A binder for this site on a nuclear transport factor 2 family protein from Comamonadaceae has to cover a largely greasy surface of aromatic rings, valines and prolines while accommodating the charges and exposed backbone among them. Covering nonpolar groups releases water, but burying a polar group without a partner carries a cost. Here a 115-residue nanobody takes on that problem. All structures are modeled, so read every effect on binding as a prediction and not a measurement.

Target sequence: MNFGTFISSSGRRAALAALALFALAGCASLQPATPEEAVSARAAQRWKALIAHDWPAAYEFLTPAFRATMNVERYAYRFVGVPRWLDATAVRSAKCEEDRCTVVVNIVVDYPTKANTKTLNTDVTETWLREDGQWYKYEAM

Starting nanobody: QVQLQESGGGLVQAGGSLRLSCAVSGISVRTNTMYWYRQAPGKQRELVAIIPPTGMTLYADSAKGRFTISRDNTKNTVYLQMDNLKPEDTAVYYCNADVKGTEYWGQGTQVTVSS

Predicted complex (target, then binder):
């Protein structure tokens, strides 16, 4: 009557609790990001694409307005002669107001000198705009 | 024939501002990476700023926060706005382009910052 049924119920409750705890832990990692967190993640992803020379992937992070005026082939061609991006070491900050964020990324790039190439460790400041619920990198033409 | 011509240098007191121009012919500033370098007396030529075709400007530490590189694609001209100038900024300033491994240099413009 009592304890066989309760042991079964306890096993099912323990399993549900374990699944719930796992789901809560998973959901905690999936909780809505702040605008600053969301744009920082997208900026880091874009820089990974730039360093990998994956121009089509980097292109998809740009605002719809930019992409309407410049196709991916022309975009990729703009990187001919551009200094090589060696690393993107950190998103140092992201500050957002409404539909606009300012993001600072630390990067390492090559540049030519008279004698050789050297590396530059520097920050770049990026403007990100929210359109239709997504953050896009603003790019000047 | 690629030519780069700097202008806008001169004498300015510390804390002052200057705007350098680099008029470019033979290549497009829209599609080529453009550079500003400087060379102080007795020193090696050093990078100041970079403007690639993408428009993502980059600065050496000595310039960051005080200097701004820009371009006018219609005039095929590159600019260096220099604010809050210091005596340490005294140098000959050169614009430069690296086109398929060939470097082109202007003759330079002297900037002198007095204390």
């Amino acid at each position: 009557m009592n304890f066989g049924t309760f042991i079964s119920s306890s096993g099912r409750r323990a399993a549900l609790a374990a699944l719930a705890l796992f789901a809560l832990a998973g959901c905690a990692s999936l909780q809505p990001a702040t605008p600053e967190e969301a744009v920082s993640a997208r900026a880091a992803q874009r820089w990974k694409a730039l360093i990998a020379h994956d121009w089509p992937a980097a292109y998809e992070f740009l605002t719809p307005a930019f992409r309407a005026t410049m196709n991916v082939e022309r975009y990729a061609y703009r990187f001919v002669g551009v200094p090589r991006w060696l690393d993107a070491t950190a998103v140092r900050s992201a500050k957002c107001e409404e539909d606009r964020c300012t993001v600072v990324v630390n990067i390492v790039v090559d540049y030519p000198t008279k004698a050789n190439t050297k590396t530059l460790n520097t920050d770049v400041t990026e403007t990100w705009l929210r359109e239709d619920g997504q953050w896009y990198k603003y790019e000047a033409m | 024939q690629v030519q780069l011509q700097e202008s806008g240098g001169g004498l300015v007191q510390a804390g002052g501002s200057l705007r350098l121009s680099c008029a470019v012919s033979g290549i497009s500033v829209r599609t080529n990476t453009m550079y500003w370098y400087r060379q102080a007396p007795g020193k090696q030529r050093e990078l100041v700023a970079i403007i690639p075709p993408t428009g993502m400007t980059l600065y050496a530490d000595s310039a960051k926060g005080r200097f701004t590189i820009s371009r006018d694609n219609t005039k095929n001209t590159v600019y260096l706005q220099m604010d809050n100038l210091k005596p340490e900024d005294t140098a000959v300033y050169y614009c430069n382009a690296d086109v398929k491994g060939t470097e082109y240099w202007g003759q330079g413009t002297q900037v002198t910052v007095s204390s």

Residues are numbered sequentially along each chain, without an antibody numbering scheme. At the start, the binder's CDR2 loop runs across the site: Pro52 and Pro53 rest on target Val82, Thr54 on Arg78 and Phe79, Met56 on Trp47, Trp85 and Val124, and Leu58 on Val109 and Thr122. Binder Tyr35 and Asp98 meet target Pro112. Each candidate is built from and compared with the best design so far, the parent sequence.

T33L, G55K, Y59H and D98L: predicted binding holds steady versus the parent sequence. In CDR1, binder Leu33 gives up threonine's hydrogen bond to the backbone of target Gly81 but adds contact with Pro112. In CDR3, Leu98 reaches past Pro112 to target Thr113 and Lys114. Binder Lys55 hydrogen bonds to the backbone of target Met141, yet brings a positive charge close to Arg78, while His59 keeps its predecessor's backbone bond to target Thr122. Gains and losses may cancel, and the parent stays.

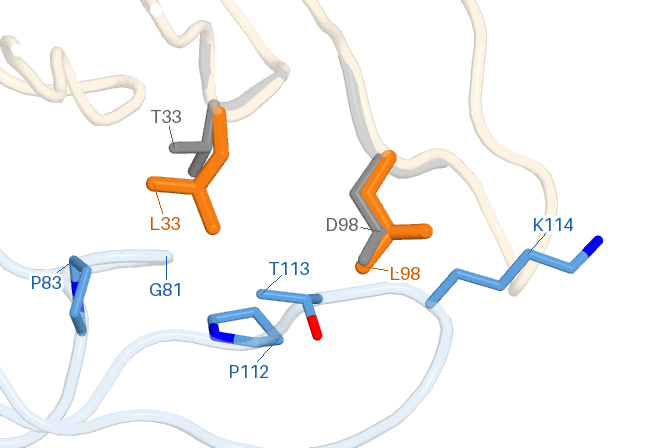
T33L and D98L near target Gly81, Pro83 and Pro112, with the old binder overlaid on the new pose, old side chains gray, new ones orange and target residues blue. These views use one predicted model apiece and draw its polar contacts as dashes; the text follows the consensus of the predictions, so the two can differ.

Model output for R30F, T57A and L58S: severely impaired binding, with no reliable placement on the target. Binder Arg30 and Thr57 have no persistent contacts to lose, whereas Leu58 covers target Val109 and Thr122. That makes the small, polar serine the likeliest culprit.

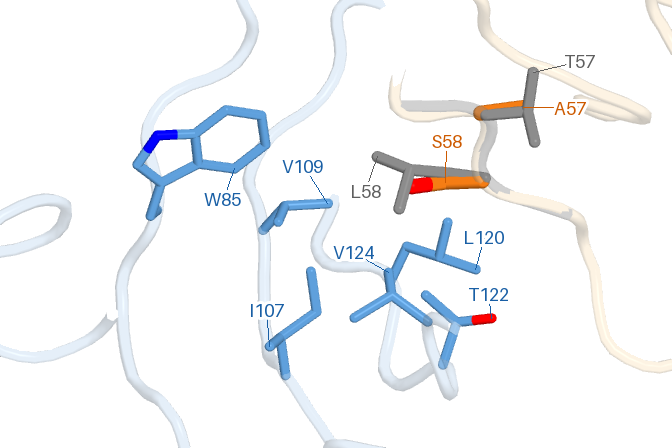
L58S and T57A, overlaid on the parent's pose, near target Val109, Thr122 and Val124.

Bottom line on Y35N and Y59R: much poorer predicted binding and no convincing complex. Asparagine removes the CDR1 ring that lies against target Pro112, and aromatic rings are good partners for proline. Binder position 59 bonds through its backbone, which arginine could also do, so suspicion leans toward position 35.

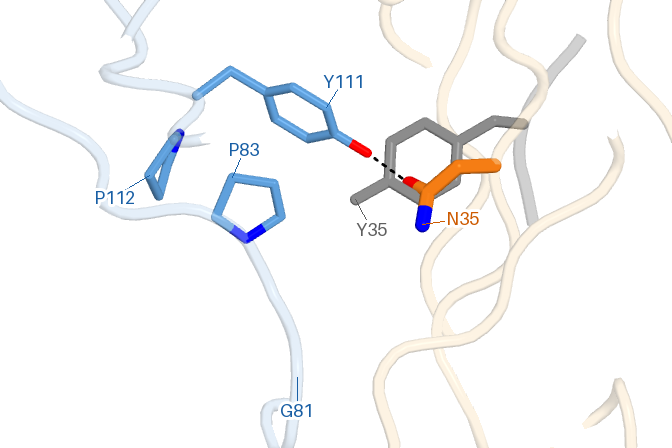
Y35N beside target Tyr111 and Pro112.

With Y59L and D98E, predicted binding deteriorates versus the parent sequence. Binder Leu59 retains the backbone bond to target Thr122, and Glu98 meets Pro112 as aspartate does. These contacts leave the decline unexplained.

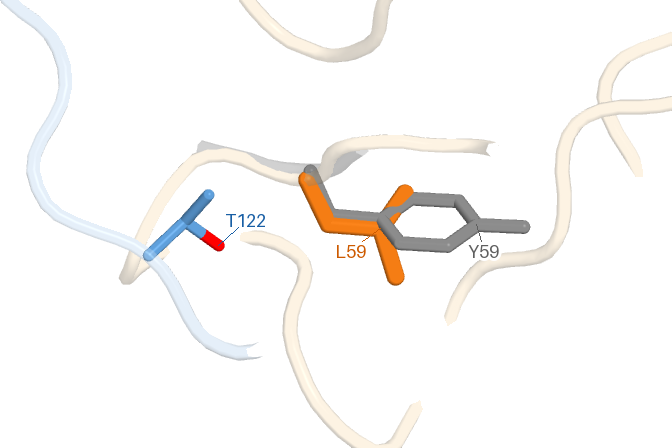
Y59L beside target Thr122.

For T33K, Y35V, G55V and T57V, the model returns greatly impaired binding and no dependable pose. Binder Lys33 puts a long, charged chain where threonine fits against target Gly81 and Pro83, and Val35 offers Pro112 no ring. Val55 may also strain CDR2 by replacing a flexible glycine. Any of these could contribute.

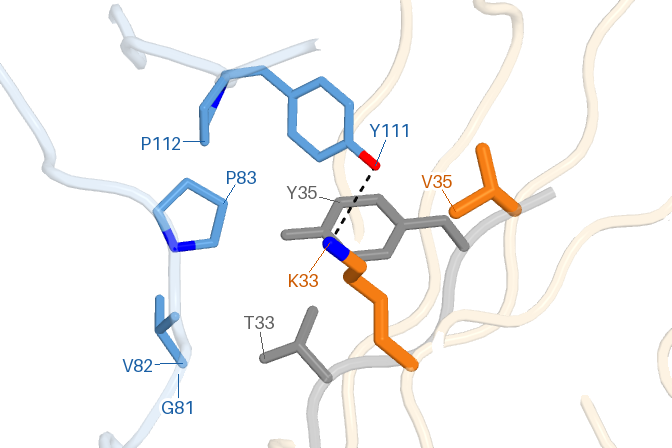
T33K and Y35V near target Gly81, Pro83 and Pro112.

The bottom line on Y35F and P53V is far poorer predicted binding, without a well-defined complex. Both substitutions look mild: binder Phe35 keeps a ring for target Pro112, and Val53 remains nonpolar where proline met Val82. Perhaps the tyrosine hydroxyl matters, or valine distorts the CDR2 turn, but the pair cannot be separated.

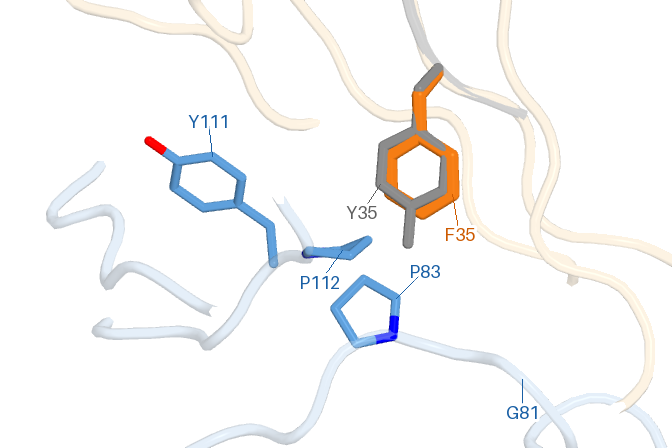
Y35F, overlaid on the parent's pose, near target Gly81, Pro83 and Pro112.

T33Y, Y35M, P53Y and T54R: predicted binding deteriorates sharply, and the nanobody finds no trustworthy position. Large rings replace the binder's compact residues at target Pro83 and Val82, while methionine replaces the ring at Pro112. Binder Arg54 would also face target Arg78. Crowding and charge repulsion are both plausible.

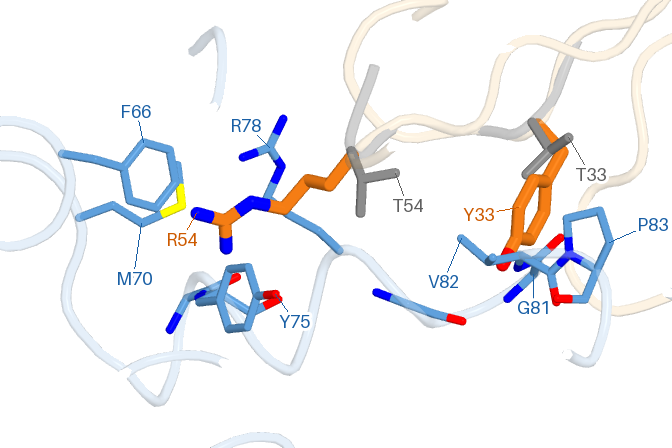
T33Y and T54R, overlaid on the parent's pose, near target Arg78, Phe79 and Pro83.

Model output for Y35G, I50A, P53L and L58D: heavily impaired binding, with the pose uncertain. Glycine removes the binder side chain at target Pro112, alanine shortens a residue that grazes Pro83, Tyr111 and Leu120, and leucine alters the turn at Val82. Binder Asp58 puts a charge where leucine covered target Val109. Together they probably strip away too much nonpolar contact.

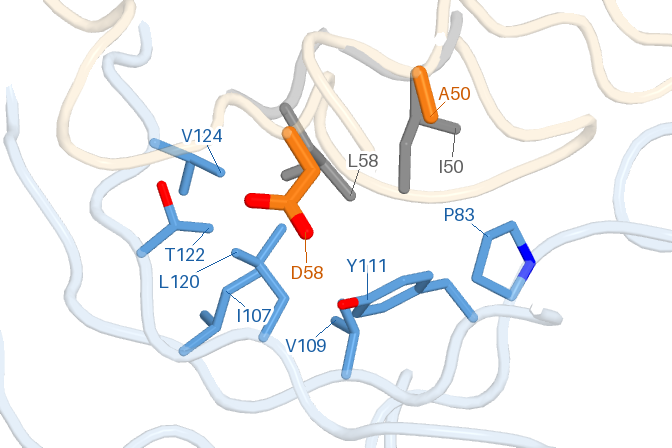
L58D and I50A, overlaid on the parent's pose, near target Val109, Tyr111 and Leu120.

Bottom line on P52L and D98W: improved predicted binding. Binder Leu52 keeps proline's contact with target Val82 and extends to Trp85. Trp98 spreads along target Pro112, Thr113 and Lys114, offering a broad ring in place of a small charged group. Binder Thr54 gains a backbone hydrogen bond to target Arg78, while Tyr37 loses its bond to the Pro112 backbone. Wider nonpolar coverage probably explains the gain, though neither substitution can claim it alone. This candidate becomes the parent sequence.

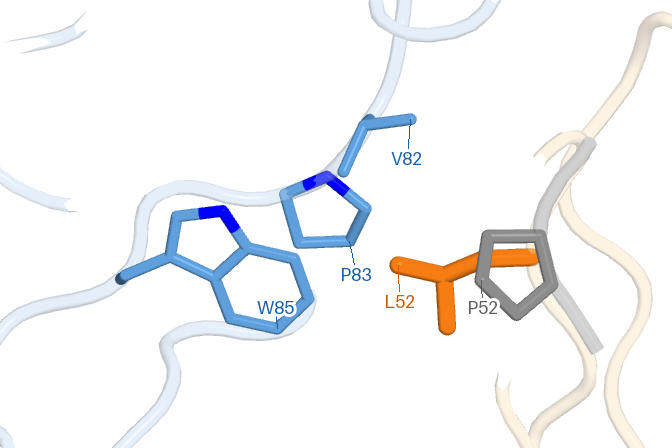
P52L beside target Val82, Pro83 and Trp85.

With I50T and L58V, predicted binding falls steeply versus the new parent, and no credible complex forms. In the parent, binder Ile50 lies against target Tyr111 and Leu58 against Thr122. Both replacements are shorter, and threonine adds polarity, so they may leave gaps over the target's strands.

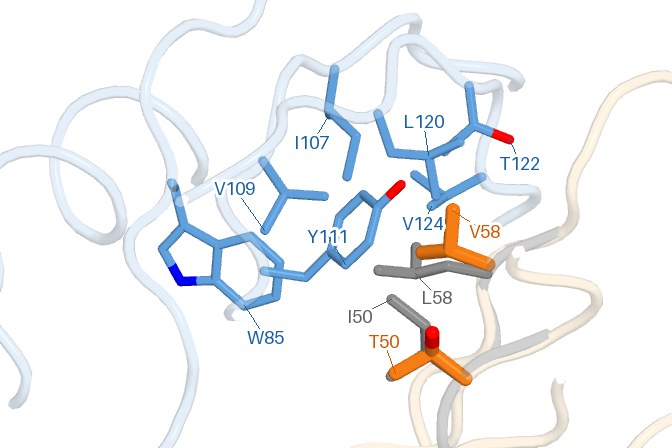
L58V and I50T, overlaid on the parent's pose, near target Tyr111 and Thr122.

The model's output for L52G, P53R and E103N is strongly impaired binding with no settled pose. Binder Gly52 has no side chain to offer target Val82 and Trp85, and Arg53 brings positive charge into the neighborhood of target Arg78. Binder Glu103 only brushes target Lys114, so the CDR2 changes look more suspect.

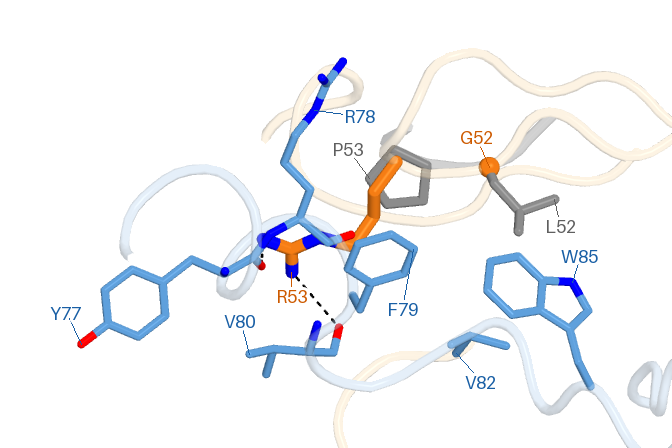
P53R and L52G near target Arg78, Val82 and Trp85.

Bottom line on I50L, W98N and E103D: far poorer predicted binding, and no reliable pose. Binder Asn98 would cover much less of target Pro112 to Lys114 than tryptophan does. Still, the starting design docks with a small residue there, so the altered branching of binder Leu50 against target Tyr111 may matter too. Asp103 shortens a side chain already at the margin.

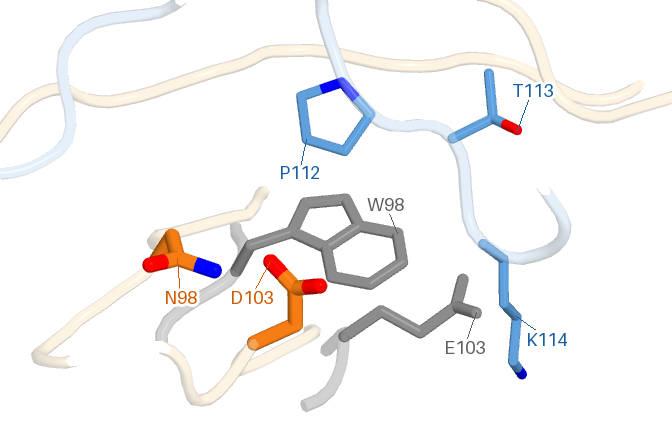
W98N and E103D near target Pro112, Thr113 and Lys114.

L52G, G55N and Y59K: predicted binding deteriorates versus the parent sequence. Binder Gly52 loses hold of target Val82 and Trp85, and Thr54 loses its backbone bond to Arg78. Binder Asn55 touches target Ala140 and hydrogen bonds to its backbone, apparently too little compensation, while Lys59 preserves the bond to Thr122. This complex does hold together, suggesting that L52G alone does not explain the earlier collapse alongside P53R and E103N.

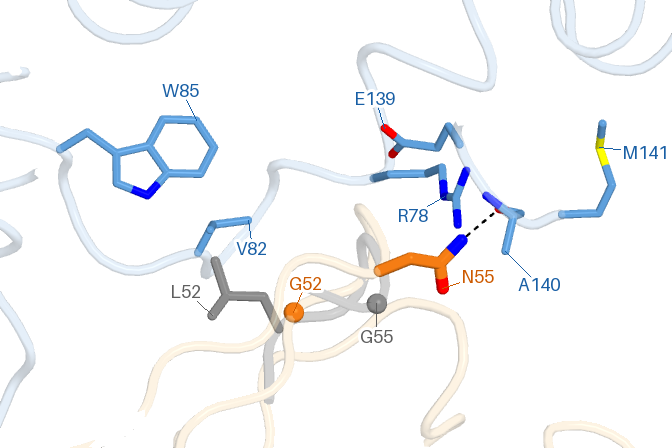
G55N and L52G near target Val82, Trp85 and Ala140.

Model output for R30S, M56W and T57P: improved binding to the target. Binder Trp56 keeps methionine's contact with target Trp85, trades Trp47 and Val124 for Leu50, Phe79 and Glu139, and hydrogen bonds to that glutamate. Tryptophan suits such a spot, combining a nonpolar face with a hydrogen bond donor. Binder Ser30 and Pro57 make no lasting contacts, although proline could help by stiffening CDR2. All three substitutions enter the parent sequence.

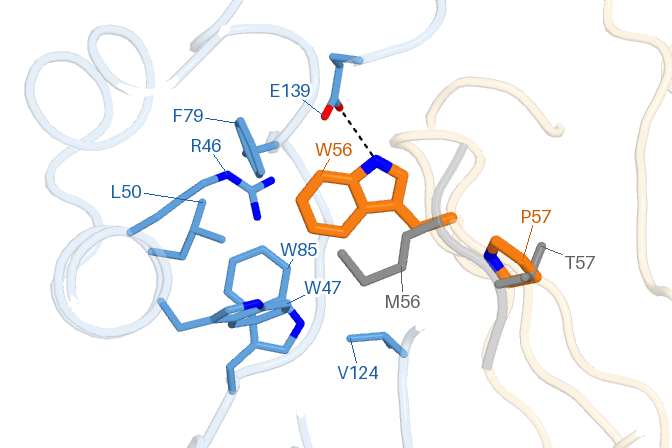
M56W and T57P near target Leu50, Phe79, Trp85 and Glu139.

Bottom line on P53N, T54Y, W56M and T102I: improved predicted binding. Binder Asn53 exchanges contact with target Val82 for a hydrogen bond to the Arg78 backbone, and Tyr54 spans Arg78, Phe79 and Val82. The restored Met56 returns to target Trp47 and Val124, giving up the Glu139 bond, while Ile102 makes no sustained contact. Binder Tyr35 gains packing against target Pro112, and Thr33 loses Gly81 and Pro83. The new ring and backbone bond plausibly outweigh the losses, though their shares are unknown. This candidate is carried forward.

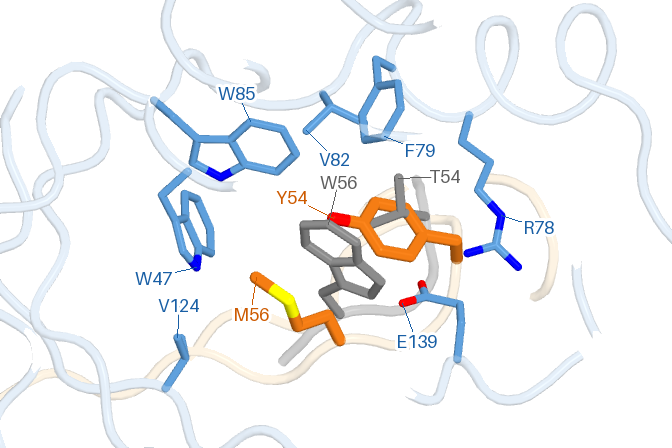
W56M and T54Y near target Trp47, Arg78, Phe79 and Val82.

That last candidate is the best overall, with a confidently modeled interface and far better predicted binding than the start. It carries R30S, P52L, P53N, T54Y, T57P, D98W and T102I.

Final nanobody: QVQLQESGGGLVQAGGSLRLSCAVSGISVSTNTMYWYRQAPGKQRELVAIILNYGMPLYADSAKGRFTISRDNTKNTVYLQMDNLKPEDTAVYYCNAWVKGIEYWGQGTQVTVSS

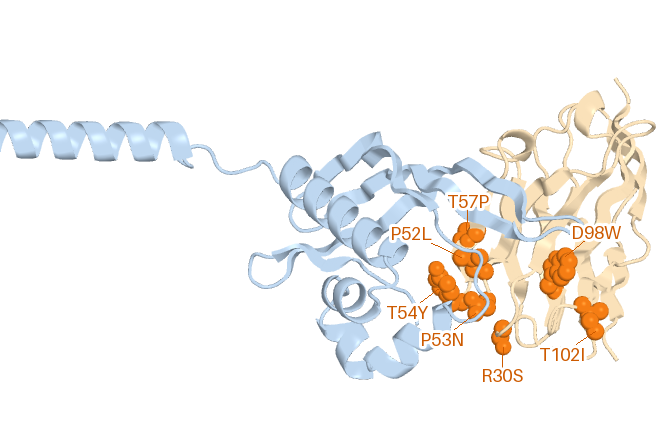
The whole final complex, with the target pale blue, the binder pale orange and side chains that differ from the start as orange spheres.

For this target, the predictions favor broad nonpolar coverage secured by backbone hydrogen bonds. CDR2 carries most of it: binder Leu52 against target Val82, Pro83 and Trp85, a small polar Asn53 for the Arg78 backbone, an aromatic Tyr54 over Arg78, Phe79 and Val82, and methionine or tryptophan at 56. Binder Leu47, Ile50 and Leu58 supply aliphatic cover for target Val109, Tyr111, Leu120 and Thr122, with Tyr35 and Trp98 presenting rings to Pro112. Binder position 59 bonds to target Thr122 through its backbone, and framework Lys64 forms a salt bridge with target Asp123.

The predictions argue against replacing binder Tyr35, Ile50 or Leu58, removing the side chain at 52, or placing positive charge near target Arg78. Every candidate that does so fails to improve, but each also carries other substitutions, so these cautions remain inferences.